Q: What chemical problem does this site on an antibiotic biosynthesis monooxygenase from Actinomycetes pose for an antibody Fv?

A: It mixes charge with nonpolar surface. Helices and a long loop present arginines and acidic residues close to prolines, a leucine and a tyrosine, so a binder must satisfy both kinds of chemistry. Every structure and binding outcome discussed here is a computational prediction, not a measurement.

Q: The target sequence is: MSGEVRVLVHHHAEEPEEIRRAYHEVSSALAGVPGMLGNELLESVAGRPGFVVLSRWRDLRSFLAWEQGAEHRRSTAPLRPYQDRDLPVPYAIYQVSAAY

The starting design is: VH: EVQLQQSGPELVQPGASVKISCKTSGYDLTKHGMHWVKQSHGKSLEWIGGIYPKINEISYKQSFKDKATLTVDKSSSTAYMELNSLTSEDSAVYYCATRKELYWGQGTLVTVSA VL: DILLTQSPAILSVSPGERVSFSCRASQSVLDFLHWFQQRINGSPRLLIEYADDLASGIPSRFSGSGSGTDFTLTINSVESEDIADYYCQQSAILPQTFGSGTKLEIK

Here is the predicted structure of the unmutated complex.
């Protein structure tokens, strides 16, 4: 659907299982977030090594409301140490322009 | 423990170049990024740019693209910043800073004499 | 470029008082906002990473809060060693930028 948003946050750890554990902990705490359509943990299989947490949102407004709220900071705390600090910017926000 | 040791103060004439070194210990410059910051009179801090070895990129703030050149010597674990065509506006303290854990060097004073 | 506006420019307080520093971004920087302390003749020292993560070795009287555009650094009970300049920095959008700083003075 046009207007949906995809948020990608890059993660890295020397022990990849730490990220998987943190992701499950964070994702279980995200149940019922208004406007969140789901999320995935993606592991690189080619190119840049590491992980991406991909979240899907109904619209940009719903993501920004959550991001600016107190719940966001508490809910994502387990993953925050693993955000990839070796990238210039560890995240990207996309709006769906087309889908088939 | 990460330590960043910068080269000593520089007194230079207008039009000259200077190359500031930032020797690291406990920090792998082949994998992790290094940033450079200018601190001018009035205490303002300005990001110059950064090297990101994981993606083989160097990023500069636009105003520094023709002023600064960032390099790394991986064999000596040393990062460098060269400033060219110096003017009095380049007189400042320059810092190297790690991206991971945000450690800062002690600073290098550059004074461009009139 | 993202403008970080710090207010006030100078905070003057007595020992033991609670003090708060404000940093406002010209657009959302999510939680990619960091706080640094710089004592006279010193290098910047990380206090708070990612809005509210206390850096290793920093006393618990320091705390951070905020997300998006409005951020606060708080010292719960000011001590004399806290005399310094305080800066916010954003790392969400290149070029990275710093606020103009707030000077903390002790009365």

How do they meet?

A: Numbering is sequential along each chain. Binder residues carry VH or VL, and unprefixed ones belong to the target. VH mainly covers the loop from Asp84 to Pro88. VL reaches Glu67 and the Pro88 to Tyr91 stretch, and forms salt bridges with Arg73, Arg80 and Arg85. This design is the current lead until a candidate beats it.

Q: What happens with VH His32Arg, VL Asp31Asn and VL Leu94Val?

A: Predicted affinity decreases sharply. No reliable pose emerges, so the new contacts are unknown. The original residues supply a hydrogen bond to Asp86, a salt bridge to Arg80 and nonpolar contact with Pro88 and Val89, and any of these may matter.

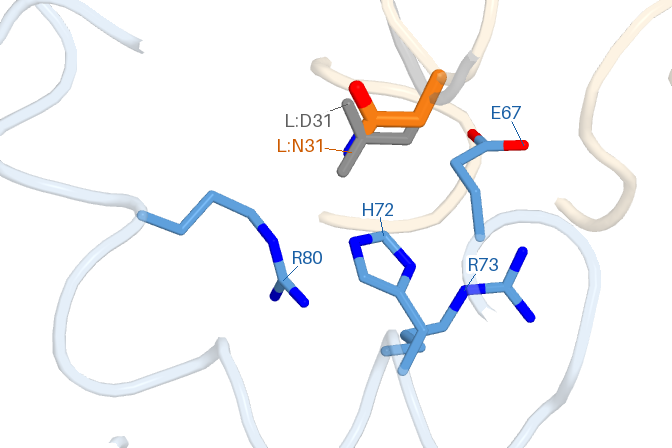
VL Asp31Asn near Glu67, Arg73 and Arg80, with the old side chain gray, the new one orange and target residues blue. Throughout, dashed lines are the polar contacts of just the one model drawn; the text follows the consensus of the predictions, so the two can differ.

Q: And VL Asp31Phe, Phe32Leu and Leu94Glu?

A: This candidate is less likely to bind, by the model, and its placement is uncertain. Removing the charge paired with Arg80, shrinking the side chain against Pro90 and Tyr91, and putting an acid by nonpolar Pro88 are all plausible causes.

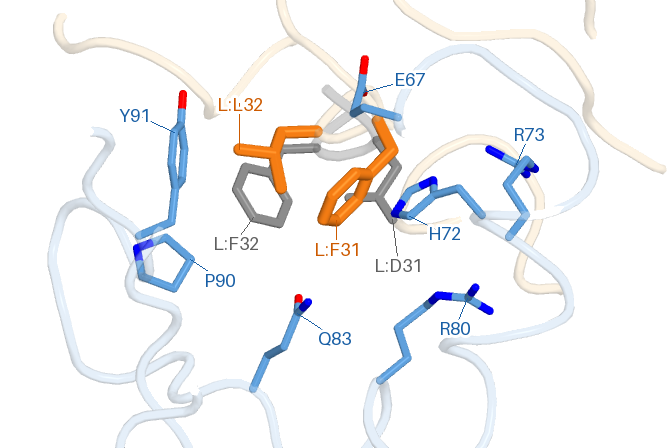
VL Asp31Phe and Phe32Leu, laid onto the earlier pose, near Arg80, Pro90 and Tyr91.

Q: What about VH Tyr52Phe and Arg99Ser with VL Phe32Tyr?

A: Predicted affinity is about unchanged. VH Phe52, in CDR-H2, still lies against Leu87 and Pro88. In CDR-L1, the new hydroxyl of VL Tyr32 allows a hydrogen bond to Gln83, while VH Ser99 loses the one to the Arg85 backbone. Gain and loss may cancel.

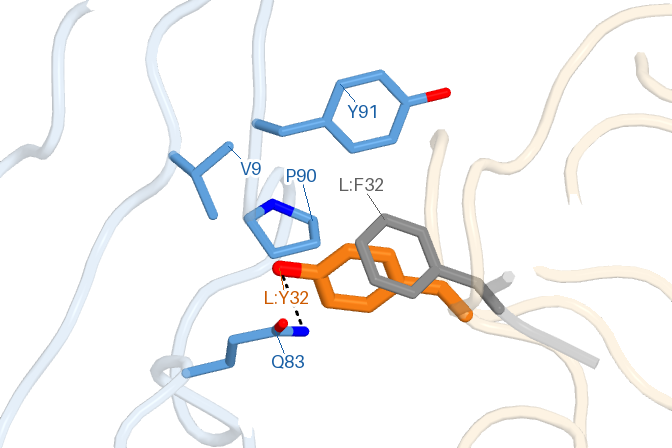
VL Phe32Tyr beside Gln83, Pro90 and Tyr91.

Q: How do VH Ile55Val, VL Phe32Ile and VL Asp53Ser fare?

A: They are computed to be roughly neutral. The smaller side chains give up, respectively, Leu87, Gln83 and the salt bridge to Arg80. Contacts with Pro88, Pro90 and Tyr91 survive, and a new hydrogen bond from VL Ser28 to Glu67 may compensate.

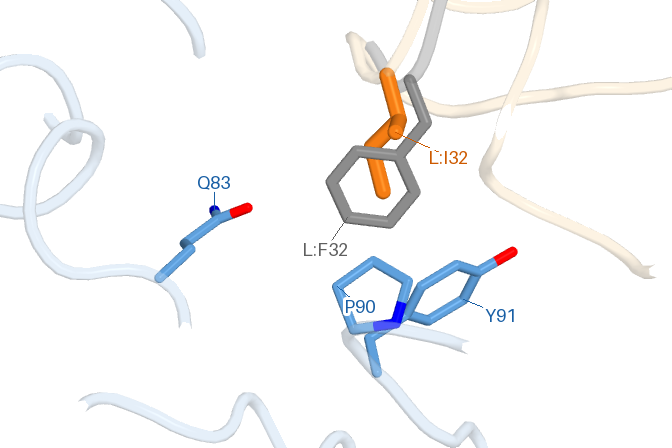
VL Phe32Ile beside Gln83, Pro90 and Tyr91.

Q: Take VH His32Lys, VL Leu30Trp and VL Asp53Asn.

A: That is predicted to weaken binding greatly, and no dependable pose results. Tryptophan may be too bulky for the leucine's place among Phe63, Glu67 and Tyr91. Both candidates replacing VH His32 fare badly, though neither isolates it.

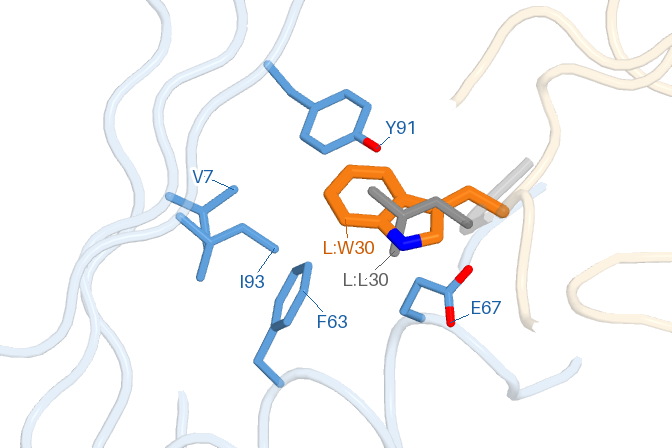
VL Leu30Trp near Phe63, Glu67 and Tyr91.

Q: What of VH Tyr52Arg and Glu57Gln with VL Asp53Phe?

A: The combination is computed to be very unfavorable, and the complex cannot be placed with confidence. Arginine probably suits Leu87 and Pro88 less than a ring does. The VL Asp53 charge facing Arg80 also goes, while VH Glu57 only grazes Pro88 to begin with.

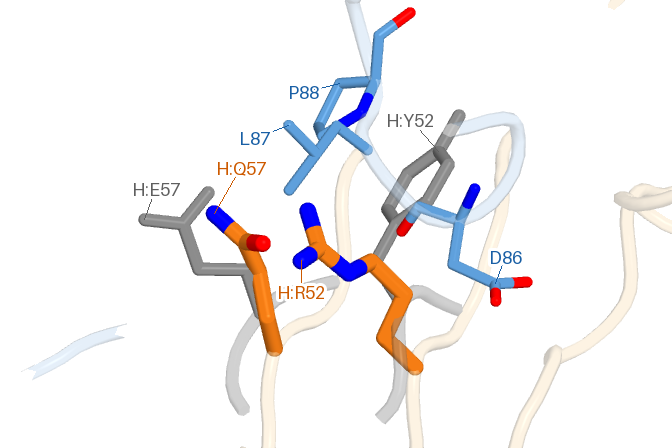
VH Tyr52Arg and Glu57Gln, laid onto the earlier pose, near Leu87 and Pro88.

Q: And VL Asp31Ser, Tyr50Leu and Ala92Gly?

A: Predicted affinity holds about steady. VL Ser31 trades the Arg80 salt bridge for hydrogen bonds to Glu67. VL Leu50 keeps Arg80 but loses Arg85, and VL Gly92 replaces packing against Tyr91 with a backbone hydrogen bond.

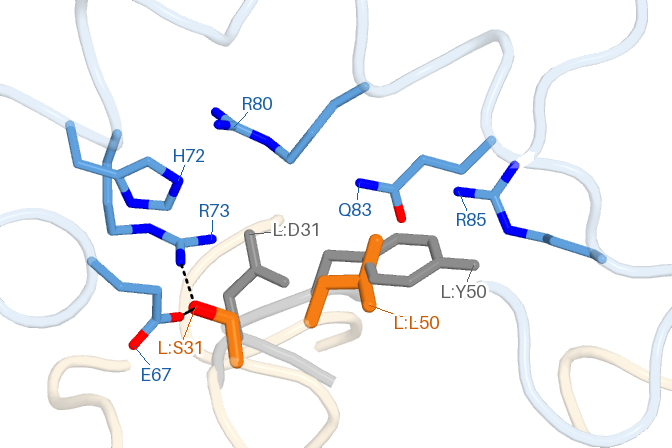
VL Asp31Ser and Tyr50Leu near Glu67, Arg80 and Arg85.

Q: What comes of VH Tyr52Phe with VL Ala51Val and Gln96Tyr?

A: This candidate is much more likely to bind, by the model, and becomes the current lead. In CDR-L3, VL Tyr96 rests against Pro88 and hydrogen bonds to its backbone, where glutamine hardly reaches. In CDR-L2, VL Val51 firms up contact with Arg73. VH Phe52 keeps the same partners, so the VL pair probably drives the gain, despite a few contacts lost elsewhere.

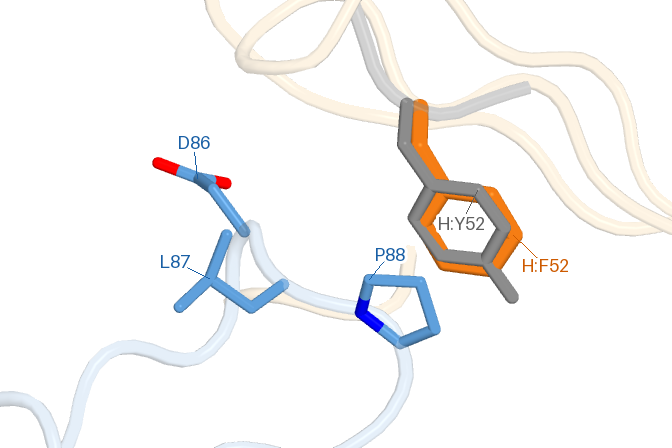
VH Tyr52Phe beside Asp86, Leu87 and Pro88.

Q: From there, what about VH Phe52Tyr and Ile55Leu with VL Ile93Ala?

A: Little change in affinity is predicted. VH Tyr52 lets go of Leu87, and VH Leu55 picks it up in place of Arg48, so the nonpolar patch stays covered. VL position 93 is peripheral with either residue.

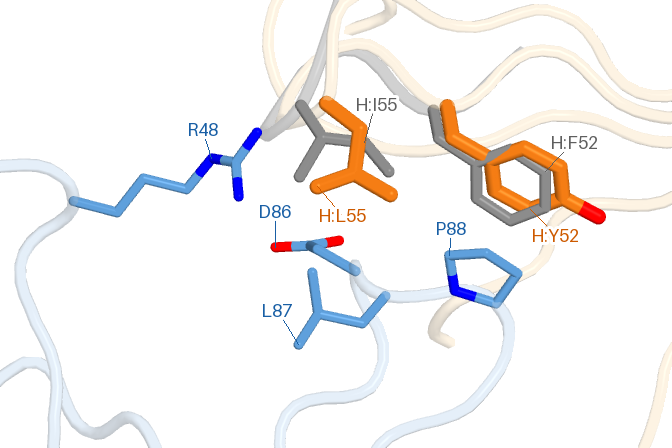
VH Ile55Leu and Phe52Tyr near Arg48, Leu87 and Pro88.

Q: How about VH Leu102Lys with VL Asp31Gly and Phe32Tyr?

A: Predicted affinity increases, making this the current lead. VL Asp31 has only marginal contacts by now, and glycine removes an acid near Glu67 while bonding to it through the backbone. VL Tyr32 adds its hydrogen bond to Gln83 and keeps Pro90 and Tyr91. VH position 102 has no steady target contact either way, so its role is unclear.

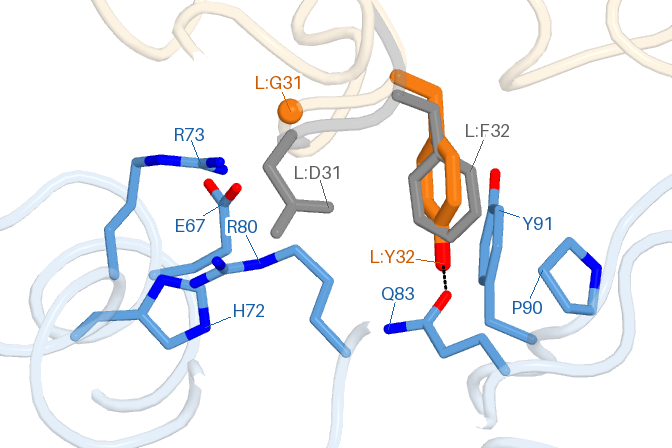
VL Phe32Tyr and Asp31Gly near Glu67, Gln83, Pro90 and Tyr91.

Q: What do VL Leu30Lys, Tyr32Leu and Glu49Asp do?

A: They are predicted to weaken binding markedly. VL Leu32 cannot hydrogen bond to Gln83, and VL Gly31 loses its bond to Glu67. VL Lys30 keeps the leucine's neighbors, and the framework residue VL Asp49 still pairs with Arg85, so the lost hydrogen bonds are the clearest suspects.

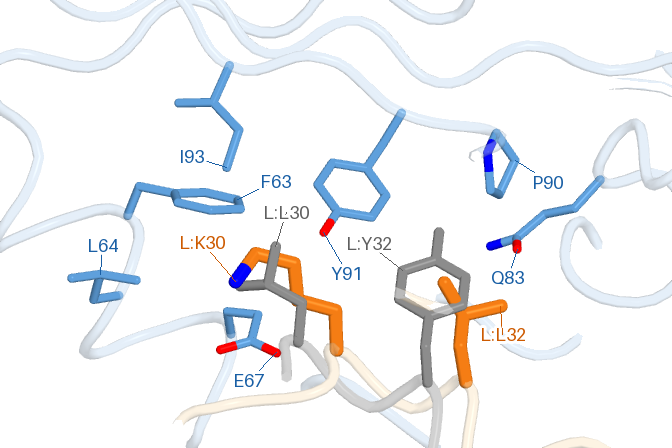
VL Leu30Lys and Tyr32Leu near Glu67, Gln83 and Tyr91.

Q: And VH Arg99Ala with VL Tyr32Phe and Ile93Asp?

A: These are computed to be unfavorable. Without the hydroxyl, VL Phe32 loses Gln83. In CDR-H3, VH Ala99 gives up both contact with Arg85 and the arginine's salt bridge to Asp86 in the current lead. VL Asp93 only brushes Val89.

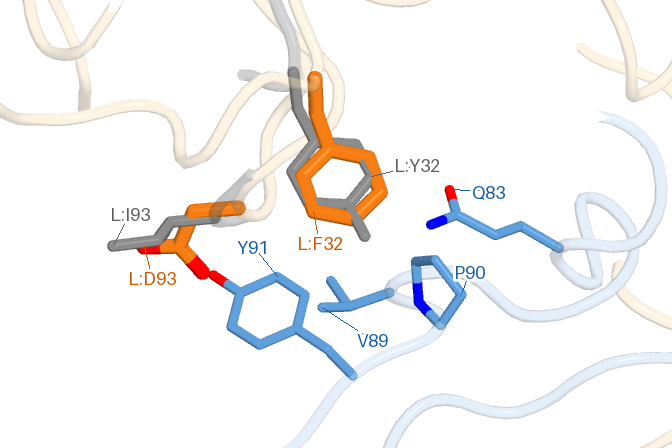
VL Tyr32Phe and Ile93Asp near Gln83, Val89 and Tyr91.

Q: Consider VL Leu30Phe, Gly31Met and Ala92Pro.

A: Binding becomes far less likely, by the model, although VL Phe30 newly reaches the target's Ile93 and VL Met31 reaches His72. VL Pro92 meets Val89 and Pro90 but loses the backbone hydrogen bond to Tyr91, consistent with proline lacking an amide hydrogen. VL Tyr96 also loses its bond to Pro88, so the added bulk may disturb the fit.

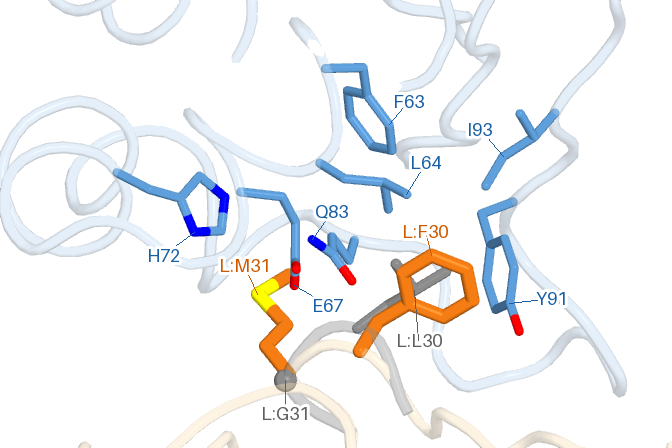
VL Leu30Phe and Gly31Met near Glu67, His72, Tyr91 and Ile93.

Q: What about VH Arg99Glu with VL Gly31Asp and Tyr32Phe?

A: Predicted affinity decreases steeply. VL Asp31 gains bonds to His72 and Arg73, but sits close to the like charge of Glu67. VL Phe32 again lacks the Gln83 bond, and VH Glu99 loses its hold on Arg85 and Asp86.

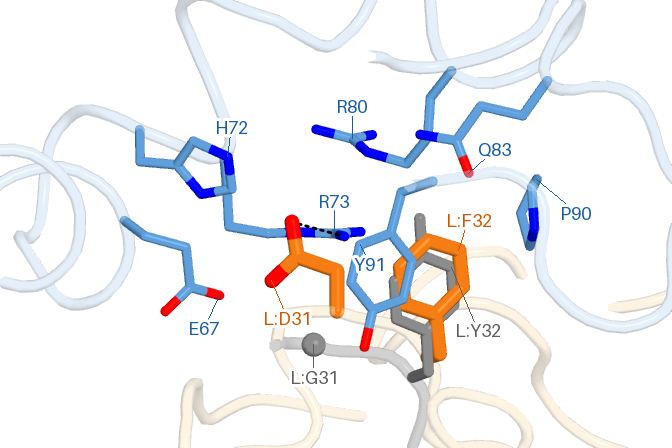
VL Tyr32Phe and Gly31Asp near Glu67, Arg73 and Gln83.

Q: How do VH Phe52Val, VL Ser28Asp and VL Leu30Ile turn out?

A: They are computed to be strongly unfavorable. Valine appears too short to cover Leu87 and Pro88, and nearby VH Lys54 loses its salt bridge to Asp84. VL Asp28 bonds to Gln68 but brings negative charge toward Glu67. VL Ile30 keeps the leucine's partners.

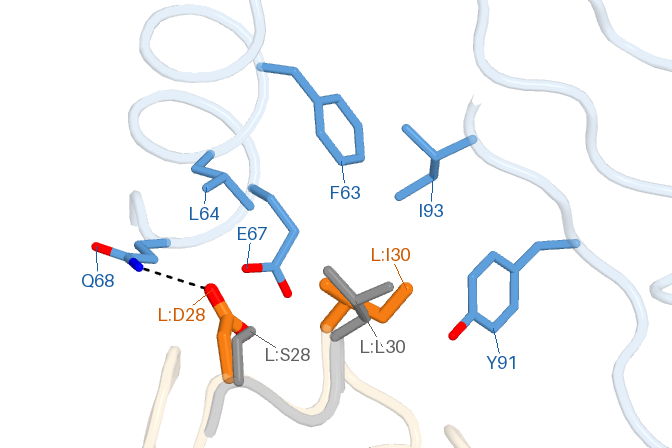
VL Leu30Ile and Ser28Asp near Glu67, Gln68 and Tyr91.

Q: And VH Ile55Phe with VL Glu49Gln and Tyr96Met?

A: A large weakening of binding is predicted. Neutral VL Gln49 cannot form the salt bridge to Arg85, and VL Met96 loses both the packing and the hydrogen bond at Pro88. VH Phe55 also leaves Pro88 for Asp86 and Leu87, possibly crowding out VH Lys54.

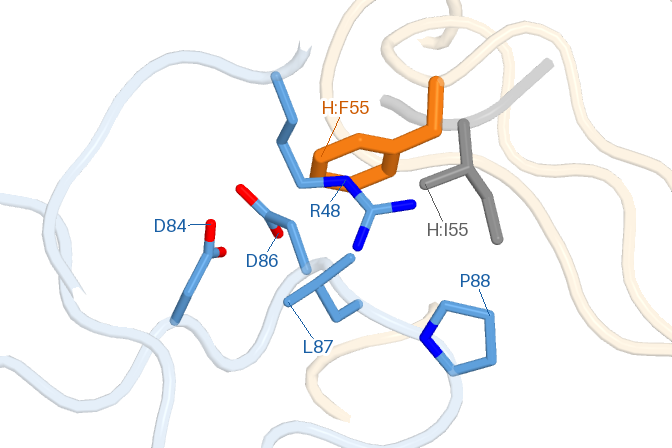
VH Ile55Phe near Arg48, Asp86, Leu87 and Pro88.

Q: What happens with VH Arg99Pro and Lys100Gly plus VL Asp52Ser?

A: This is predicted to strengthen binding and becomes the current lead. VH Pro99 stays against Arg85, VH Gly100 largely withdraws from it, and VH Glu101 gains a salt bridge to it. Removing two positive charges near that arginine, perhaps with a reshaped CDR-H3, seems to outweigh the salt bridges lost from VH position 99 to Asp86 and from VL position 52 to Arg73.

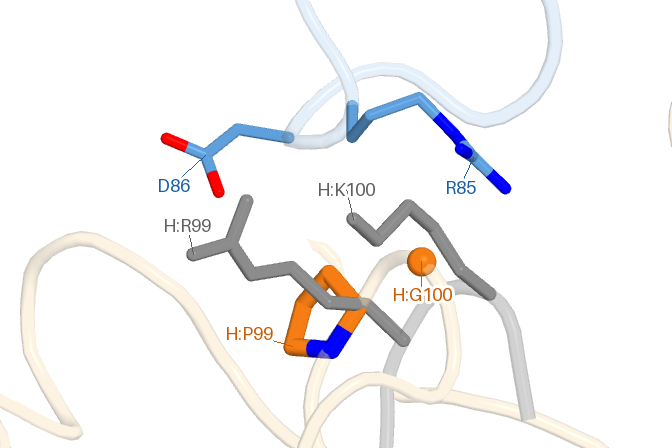
VH Arg99Pro and Lys100Gly beside Arg85 and Asp86.

Q: And VL Leu30Gly, Tyr50Ala and Leu94Asn?

A: By the model, this candidate is much less likely to bind. Each substitution strips away packing: VL position 30 against Glu67 and Tyr91, position 50 against Arg80 and Gln83, and position 94 against Pro88. VL Tyr32 also loses Gln83.

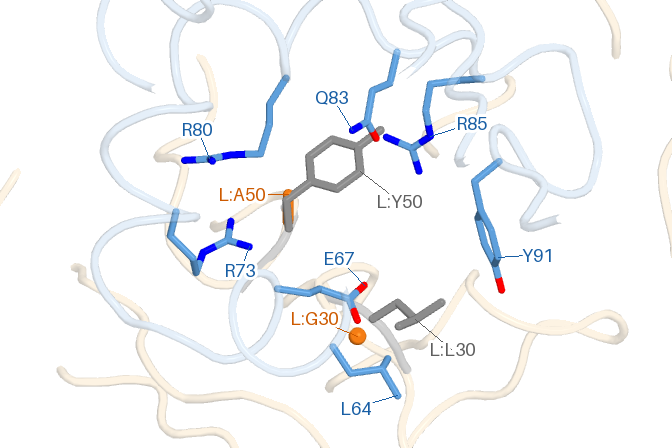
VL Tyr50Ala and Leu30Gly near Glu67, Arg80, Gln83 and Tyr91.

Q: Which design is best overall?

A: The current lead, with a confidently modelled interface and far higher predicted affinity than the start. It carries VH Tyr52Phe, Arg99Pro, Lys100Gly and Leu102Lys, and VL Asp31Gly, Phe32Tyr, Ala51Val, Asp52Ser and Gln96Tyr.

Its sequence is: VH: EVQLQQSGPELVQPGASVKISCKTSGYDLTKHGMHWVKQSHGKSLEWIGGIFPKINEISYKQSFKDKATLTVDKSSSTAYMELNSLTSEDSAVYYCATPGEKYWGQGTLVTVSA VL: DILLTQSPAILSVSPGERVSFSCRASQSVLGYLHWFQQRINGSPRLLIEYVSDLASGIPSRFSGSGSGTDFTLTINSVESEDIADYYCQQSAILPYTFGSGTKLEIK

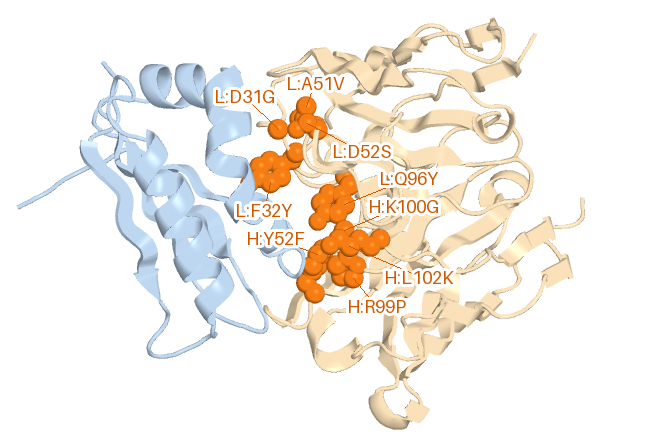
The whole final complex, target pale blue and binder pale orange, with side chains that differ from the start as orange spheres.

Q: What does this target want from a binder?

A: The substitutions come in groups, so individual roles are inferred. The predictions favor nonpolar cover for Leu87 and Pro88, from an aromatic ring at VH 52, an aliphatic residue at VH 55 and VL Leu94. They favor tyrosines that both pack and hydrogen bond, at VL 96 for Pro88 and VL 32 for Gln83. VL Leu30 fits against Tyr91, VL Val51 against Arg73 and VL Tyr50 against Arg80, while small residues at VL 31 and 92 make backbone bonds to Glu67 and Tyr91.

Among polar partners, they favor VL Glu49 and VH Glu101 for Arg85, VH Lys54 for Asp84 and VH His32 for Asp86, with uncharged VH Pro99 and Gly100 beside Arg85. They disfavor acids near Glu67, bulky residues at VL 30 and 31, proline at VL 92, and uncovering Pro88.